# Reading a nanobody interface on NADPH-dependent 7-cyano-7-deazaguanine reductase

The starting design is a nanobody of 122 residues, and it has no reliably predicted way of sitting on its target, NADPH-dependent 7-cyano-7-deazaguanine reductase. All structures and binding changes here come from a computational model that judges predicted interfaces, and none is measured.

Target sequence: MPNTDVSSLSMLGQQTETAQSPEEAVLEKVPSNHAGTDYVVRFTAPEFTSLCPMTGQPDFAHIVIDYIPGEWLVESKSLKLFLHSFRNHGAFHEDCSIYIAKRIVELLDPRWLRIGAYWYPRGGIPIDVFWQTGKPPEGVWLPEQGVATYRGRG

Starting nanobody: DVQLVESGGGSVQAGGSLRLSCAASGRRINKYIMAWFRQAPGKEREFVVAIRVIFESTSYADSVKGRFTISVDNAKDTVYLQMNSLKPEDTAVYYCAAKLADRSSTDNRIYWGLGTQVTVSS

Predicted starting complex, target first:
């Protein structure tokens, strides 16, 4: 085989502890027992933390992910560790939110997925990031994410 | 378990353009890092470009930056390589390659196509 590295990110480090970066983190999947049923699985990370790439200060978000499984569910411990790996990772709010969603889509190939990332401002403009893979299947009850609009102090 | 078929090779004069296609079957390409490699006669196979499909993030060999562009058509599970400003040193068999992006998979193999010939005459 020629010495060609198609995915250097996937070949480094087997992690048995907390990963130091999102690229090092391994997300895991488990089989769905209900692959033919359209239902929504929701993850909520109300205290998600990353770093501002310009200042190095922590940024905080409330993240809600909804997905309709295909063959796979995300394994919850690996998801927790994956989200934790962002604590020392500098990225803009939009990039971070989209990266999280796309890593999960890449792993699971779900029938549908959306993310709502509700960032707490650090004295600036509040930023919410919303993305979805497409229209949800018809006939699926999709609960509101229920995150209040940030209004500053008070 | 992904099969790759390249097409679009041929002969062209220096300065010309070609577009290669790599059609994938068996699996959706959004699970993969897709790449092009090339091998000139008597030389080792060398990296040309890769794309992590779901992120559309790309990495190009220095020798092709600014001249070659990788793109994807997710609906057709097909990857393209647009080759512009071709030089005689671009003459090679071009191979499409795929590797699962999922790091938790035990399948770390690189899947290869059979290749398509590109000949650039001066």
């Amino acid at each position: 085989m020629p010495n060609t590295d198609v995915s250097s990110l996937s070949m480094l480090g087997q992690q048995t502890e907390t990963a130091q970066s999102p690229e090092e983190a391994v997300l895991e999947k488990v089989p769905s027992n209900h692959a033919g049923t359209d239902y929504v699985v929701r993850f909520t990370a109300p205290e998600f933390t990353s770093l501002c790439p310009m200042t190095g200060q922590p940024d905080f978000a409330h993240i809600v992910i909804d997905y309709i499984p295909g063959e796979w569910l995300v394994e919850s411990k690996s998801l927790k560790l994956f989200l934790h790996s962002f604590r020392n990772h500098g990225a803009f709010h939009e990039d971070c939110s989209i990266y999280i969603a796309k890593r999960i889509v890449e792993l699971l190939d779900p029938r549908w997925l959306r993310i709502g990332a509700y960032w707490y401002p650090r004295g600036g403009i509040p930023i919410d990031v919303f993305w979805q893979t497409g229209k949800p299947p018809e006939g699926v009850w999709l609960p509101e994410q229920g995150v209040a609009t940030y209004r500053g102090r008070g | 378990d992904v099969q790759l078929v390249e097409s679009g090779g041929g002969s062209v004069q220096a300065g010309g353009s070609l577009r290669l296609s790599c059609a994938a079957s068996g699996r959706r390409i959004n699970k993969y890092i897709m790449a092009w490699f090339r091998q000139a006669p008597g030389k080792e196979r060398e990296f040309v470009v890769a794309i992590r499909v779901i992120f559309e993030s790309t990495s190009y060999a220095d020798s092709v930056k600014g001249r070659f562009t990788i793109s994807v058509d997710n609906a057709k599970d097909t990857v393209y390589l647009q080759m512009n400003s071709l030089k005689p040193e671009d003459t090679a068999v071009y191979y499409c390659a795929a590797k699962l992006a999922d790091r938790s998979s035990t399948d770390n193999r690189i899947y290869w196509g059979l290749g398509t010939q590109v000949t650039v005459s001066s």

Residues are numbered sequentially along each chain, not by an antibody scheme. Substitutions are always in the binder, whose three variable loops are CDR1, CDR2 and CDR3. Each round is compared with the template, the best design so far.

## Positions across the three loops

Round 1 combines Ala35Ile in CDR1 with Phe55Leu in CDR2. Without a settled pose, neither old residue has assignable contacts. The pair is expected to leave affinity about the same, and the template stays. Ile35 grazes target Leu12, while Leu55 lies against target Tyr99, Lys102 and Arg103. Leucine can evidently fit this helical surface, though the contacts bring no overall gain.

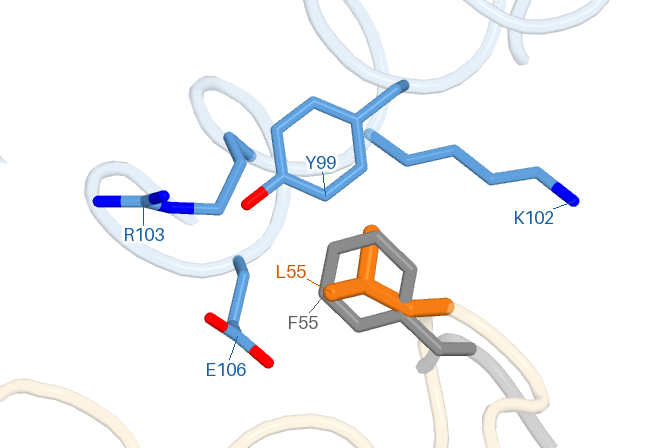
Phe55Leu near target Tyr99, Lys102, Arg103 and Glu106, with the old side chain gray, the new one orange and target residues blue. Each close-up shows one of several predicted models, with close polar atoms joined by dashes; the text follows the consensus of the predictions, so the two can differ.

Round 2 pairs Phe55Leu with Arg103Pro in CDR3, again at positions with no defined contacts. Under this variant, interaction is predicted to be disfavoured, and both changes are dropped. No reliable pose emerges. Proline restricts the backbone and may distort CDR3, but its effect is not isolated.

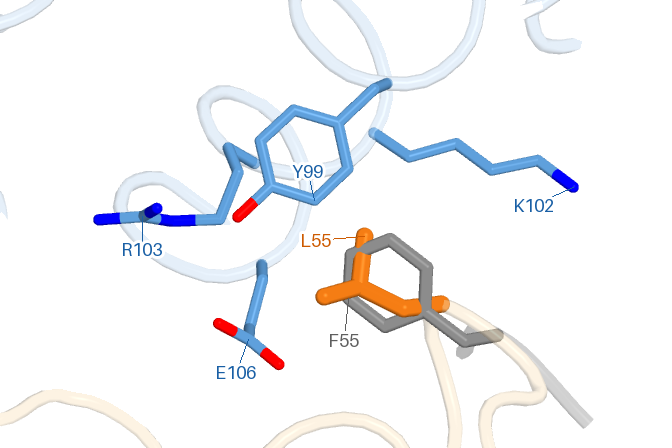
Phe55Leu with target Tyr99, Lys102, Arg103 and Glu106.

Round 3 makes Lys31Gln in CDR1, where the lysine has no established partner. The predicted effect on binding is strongly favorable, and this becomes the template. The nanobody now has a defined pose, with Gln31 against target Asp109. One might expect lysine to suit an aspartate better, so the gain probably reflects the fit of a shorter, neutral amide more than charge.

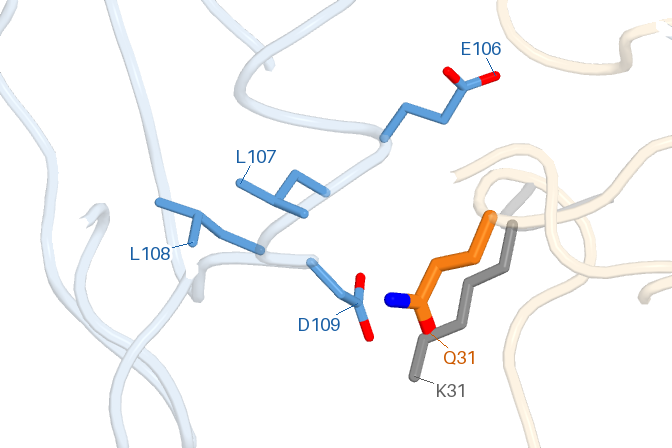
Lys31Gln beside target Glu106, Leu107, Leu108 and Asp109.

## The target helix and its surroundings

Round 4 tries Phe55Tyr. In the template, this CDR2 phenylalanine rests on target Tyr99, Lys102 and Arg103. The substitution is expected to lower affinity sharply and is discarded. The pose becomes uncertain. Lysine and arginine have long hydrocarbon stems that can cradle a nonpolar ring, and an added hydroxyl may find neither room nor a partner there.

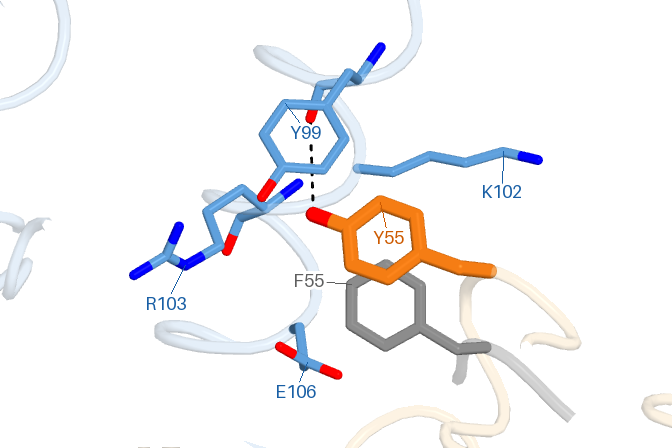
Phe55Tyr with target Tyr99, Lys102, Arg103 and Glu106.

Round 5 combines Ile33Gln in CDR1 with Ile54Glu in CDR2. Ile33 touches target Val6, and Ile54 sits against target Lys102, Val105 and Glu106. Interaction is predicted to be strongly disfavoured, so the template stands. The variant has no dependable pose. Both changes make a hydrophobic contact polar, and Glu54 would bring negative charge near target Glu106, but either could be responsible.

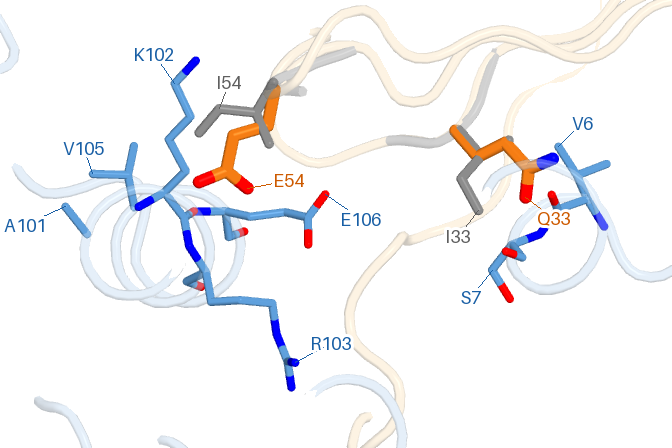
Ile33Gln and Ile54Glu laid onto the earlier pose, near target Val6, Lys102, Val105 and Glu106.

Round 6 tests Ile33Phe, replacing the same neighbour of target Val6. The modelled effect on binding is neutral, and isoleucine stays. Phe33 reaches target Leu9 and Leu12 instead, while binder Arg103 gains a hydrogen bond to the backbone of target Ala25. One hydrophobic contact seems simply to be exchanged for another.

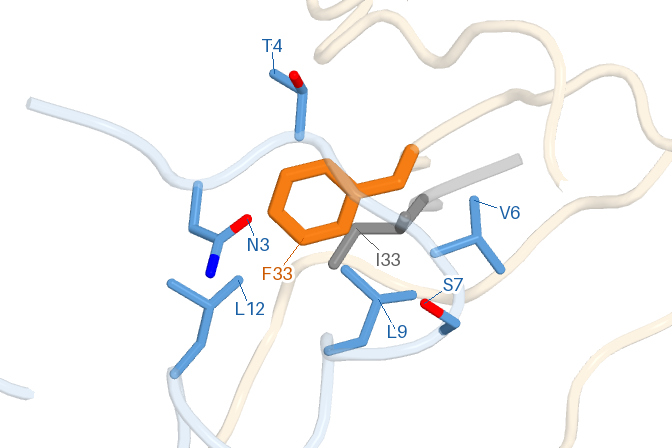
Ile33Phe among target residues including Val6, Leu9 and Leu12.

Round 7 makes Arg27Gly in CDR1 and Ile54Leu in CDR2. Arg27 forms a salt bridge with target Glu71, and Ile54 contacts the target helix. The pair is expected to leave affinity intact and is not kept. Gly27 has no stable partner, and as the pose shifts, binder Arg28 leaves target Asp109. Leu54 keeps the isoleucine's neighbours and adds a backbone hydrogen bond to target Lys102, while binder Phe55 gains contact with target Glu106. Gains and losses may cancel, or the salt bridge may be worth little.

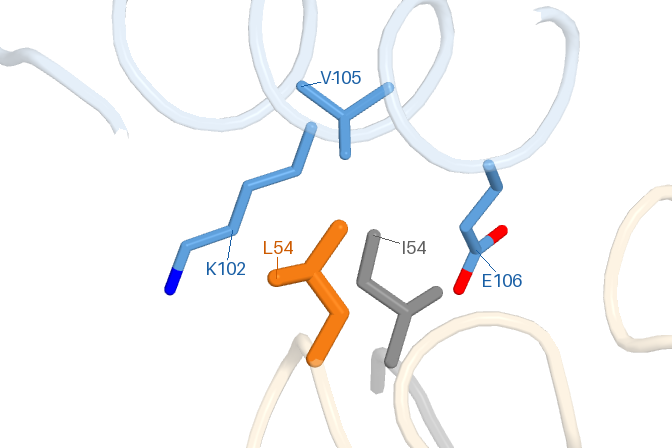
Ile54Leu against target Lys102, Val105 and Glu106.

Round 8 joins Ser57Lys in CDR2 to Asp102Tyr in CDR3. Ser57 makes no lasting contact, whereas Asp102 lies on target Leu107. Interaction is predicted to be essentially unaffected, and the template is unchanged. Lys57 also finds no partner. Tyr102 hydrogen-bonds to target Lys29 and spreads over it, Glu106 and Leu107. The pose moves, bringing binder Arg103 onto target Val26 but breaking the salt bridge from binder Arg27, which may offset the added packing.

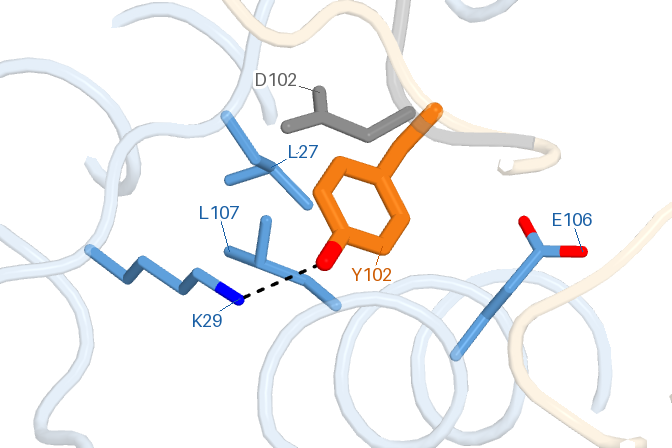
Asp102Tyr with target Leu27, Lys29, Glu106 and Leu107.

Round 9 tries Phe55Gln, replacing the ring that lies on target Tyr99, Lys102 and Arg103. The predicted effect on binding is severely detrimental, and phenylalanine stays. The nanobody can no longer be placed reliably. A flexible polar amide is probably a poor replacement for a broad nonpolar face.

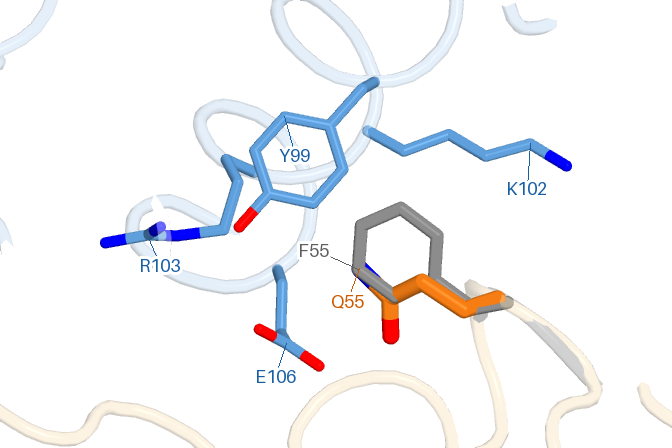
Phe55Gln laid onto the earlier pose, by target Tyr99, Lys102, Arg103 and Glu106.

Round 10 makes Asn30Trp in CDR1, where asparagine only brushes target Val105, Glu106 and Asp109. The substitution is expected to raise affinity, and it enters the template. Trp30 packs against target Val105 and Thr133 and hydrogen-bonds to Asp109, while binder Ser59 comes to touch target Leu12. Tryptophan offers both a large nonpolar surface and a hydrogen-bond donor, which likely suits this mixed patch.

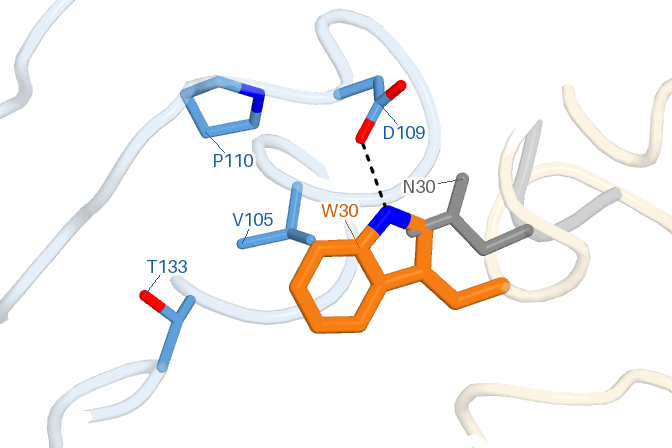
Asn30Trp near target Val105, Asp109, Pro110 and Thr133.

Round 11 tests Phe55Ile, with the ring still resting on target Tyr99, Lys102 and Arg103. Under this variant, interaction is predicted to be heavily disfavoured, and it is set aside. Ile55 retains only Tyr99, and the pose shifts. Binder Gln31 loses its hydrogen bonds to the backbone of target Glu106 and Leu107, and binder Ser104 leaves target Val26. Hydrophobicity alone seems insufficient: isoleucine branches close to the backbone and covers less of the patch than phenylalanine or leucine.

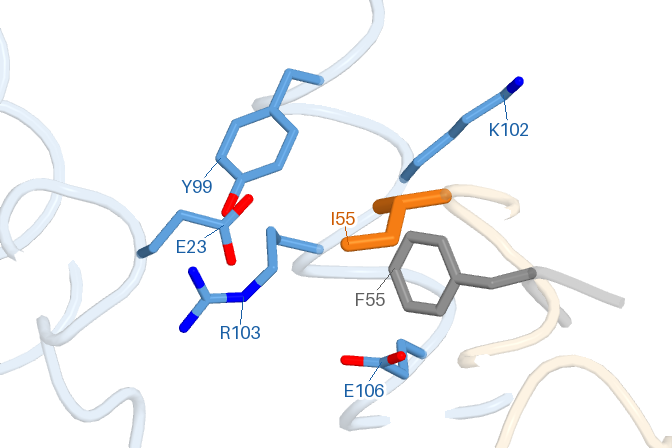
Phe55Ile with target Glu23, Tyr99, Lys102, Arg103 and Glu106.

Round 12 puts Phe55His at the same helix contact. The computed effect on binding is strongly detrimental, so the template holds. No settled pose remains. Histidine is aromatic but smaller and more polar, suggesting that the site responds to shape and nonpolar character together.

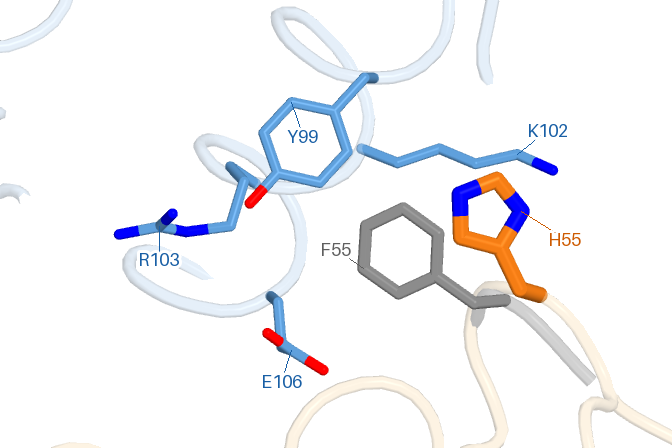
Phe55His laid onto the earlier pose, by target Tyr99, Lys102, Arg103 and Glu106.

## Charged and polar contacts

Round 13 makes Arg103Lys in CDR3, where the arginine lightly touches target Gln14, Glu23 and Glu24. This is expected to leave affinity much as it is, and arginine is retained. The pose shifts and Lys103 just reaches Glu23. A loose, peripheral contact probably accepts either positive side chain.

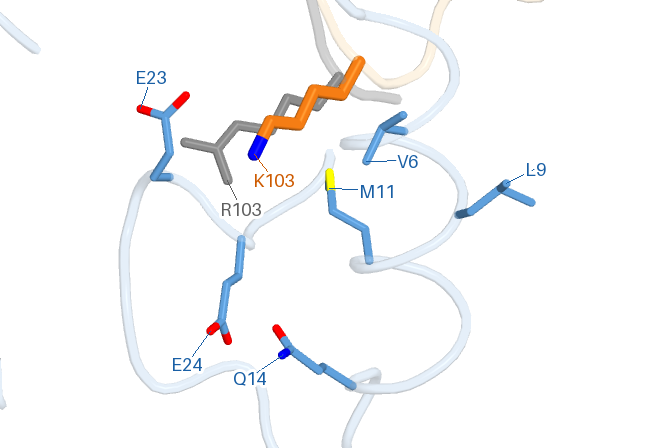
Arg103Lys near target residues including Gln14, Glu23 and Glu24.

Round 14 tries Gln31Lys, restoring the starting residue. Gln31 hydrogen-bonds to the backbone of target Glu106 and Leu107 and rests against Asp109. Interaction is predicted to be disfavoured, and glutamine stays. Lys31 still touches Asp109 but makes neither hydrogen bond. Backbone carbonyls at the end of a helix often lack partners, and glutamine's amide appears well placed to satisfy them.

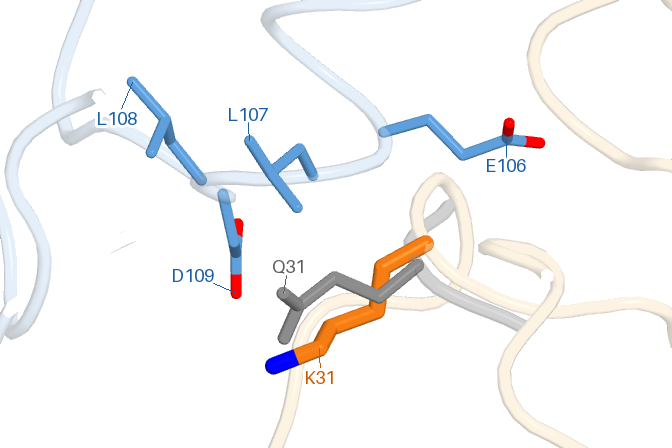
Gln31Lys beside target Glu106, Leu107, Leu108 and Asp109.

Round 15 makes Arg52Asn in CDR2. Arg52 forms salt bridges with target Glu23 and Glu106, although it also lies near the positive target Arg103. The predicted effect on binding is highly detrimental, and the change is rejected. Asn52 only skims Glu106. In the shifted pose, binder Ile54 gains a backbone hydrogen bond to target Lys102, but binder Ser59 and Asp102 leave target Leu12 and Leu107, respectively. Asparagine likely lacks both the reach and the charge to hold the glutamates.

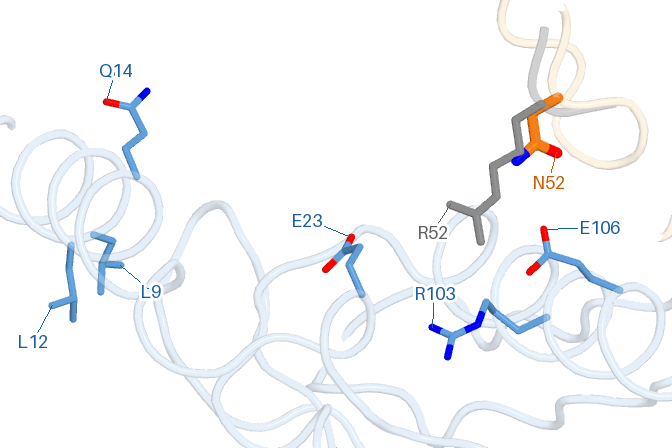
Arg52Asn among target residues including Glu23, Arg103 and Glu106.

Round 16 combines Val53Ala in CDR2 with Ala101Gly in CDR3. Val53 has no persistent target contact, while Ala101 sits against target Glu106. The pair is expected to raise affinity, and both pass into the template. Ala53 remains out of contact, Gly101 scarcely meets Glu106, and binder Asp102 now lies near that glutamate's like charge. These contacts do not explain the gain. Smaller residues may let the loops settle, but neither change can be credited alone.

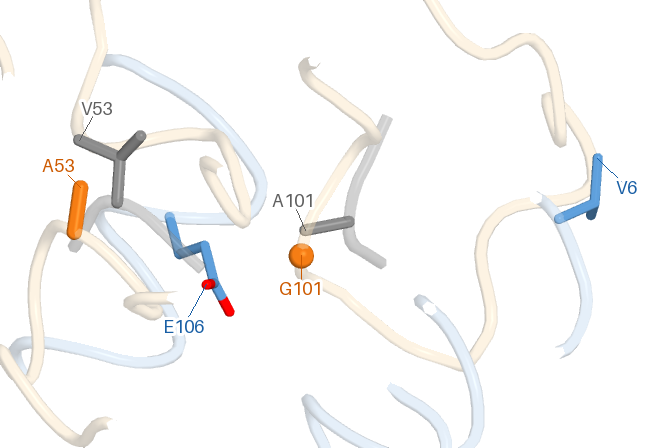
Ala101Gly and Val53Ala, with target Val6 and Glu106.

Round 17 tests Arg52Glu. In this template, Arg52 makes a salt bridge to target Glu106 and remains close to target Arg103. Interaction is predicted to be disfavoured, and arginine stays. The pose moves, with Glu52 near the negative Glu106, so attraction presumably gives way to repulsion. The penalty is milder than for asparagine, which charge alone cannot explain, though the templates differ.

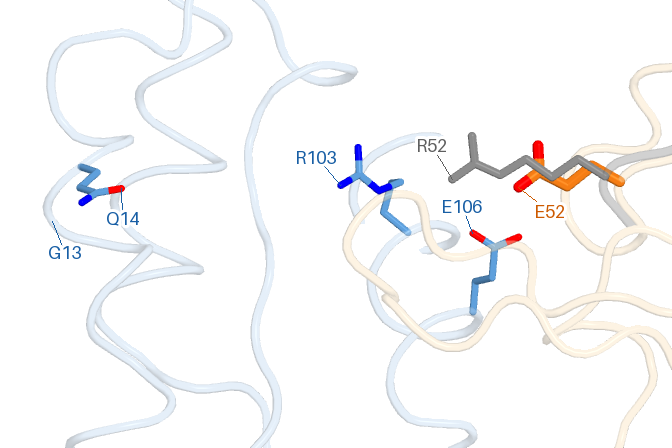
Arg52Glu with target Gly13, Gln14, Arg103 and Glu106.

## CDR3 and the target loop around Val26

Round 18 pairs Lys99Gln with Ser104Leu, both in CDR3. Lys99 has no regular partner, while Ser104 touches target Val26 and hydrogen-bonds to the backbone of target Leu27. The modelled effect on binding is strongly detrimental, and neither is kept. Gln99 brushes target Val6, Leu9 and Ser10, and Leu104 keeps Val26 but loses the hydrogen bond. The pose shifts, placing binder Ile33 on target Leu9 and moving binder Asp102 away from target Glu106, while binder Gln31 loses its bonds to the target backbone. The lost hydrogen bonds plausibly outweigh the new packing, though the two substitutions cannot be separated.

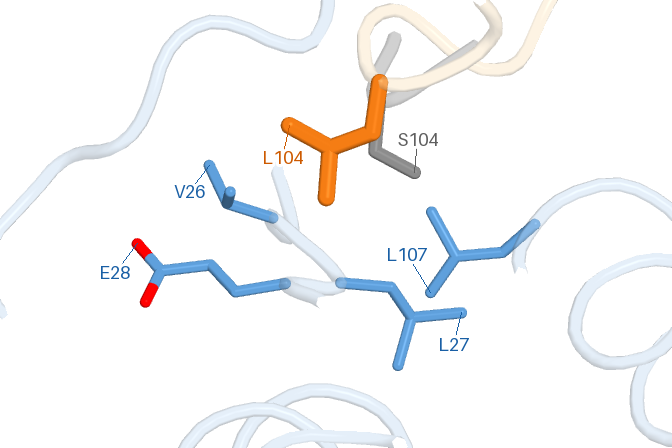
Ser104Leu near target Val26, Leu27, Glu28 and Leu107, with the old binder laid onto the new pose.

## The assembled interface

The best design is the template from round 16, carrying Asn30Trp, Lys31Gln, Val53Ala and Ala101Gly. It is predicted to bind far better than the start, and its interface is modelled with confidence.

Final nanobody: DVQLVESGGGSVQAGGSLRLSCAASGRRIWQYIMAWFRQAPGKEREFVVAIRAIFESTSYADSVKGRFTISVDNAKDTVYLQMNSLKPEDTAVYYCAAKLGDRSSTDNRIYWGLGTQVTVSS

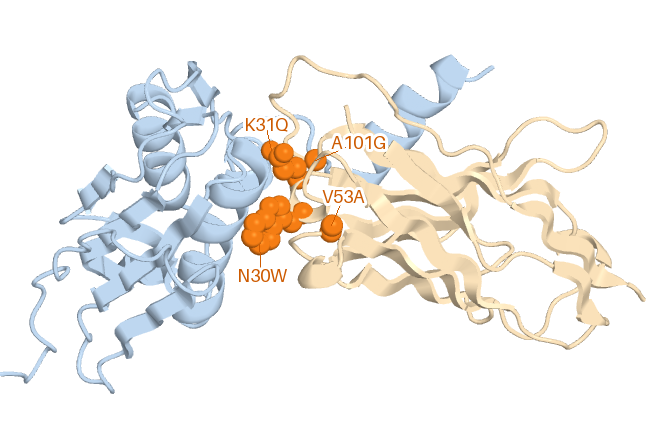
The whole final complex, with the target pale blue, the binder pale orange and side chains that differ from the start as orange spheres.

## What this target wants from a binder

The predictions favor a binder that grips the target helix from Tyr99 to Leu108 and the loop just after it. In CDR1, they favor glutamine at 31 to hydrogen-bond to the target backbone, and tryptophan at 30 to cover target Val105 and Thr133 while bonding to Asp109. In CDR2, they favor a long positive arginine at 52 for target Glu106, an aliphatic residue at 54, and phenylalanine at 55 against target Tyr99, Lys102 and Arg103.

With less certainty, since the evidence comes from paired changes, they favor small residues at binder positions 53 and 101, and serine at 104 for the backbone of target Leu27. Binder position 33 tolerates phenylalanine and 103 tolerates lysine, while the salt bridge from binder Arg27 appears dispensable.

The predictions argue against polar groups or isoleucine at binder position 55, lysine at 31, asparagine or glutamate at 52, and making 33 and 54 polar together. They also counsel against extra contacts that come at the price of hydrogen bonds to the target backbone.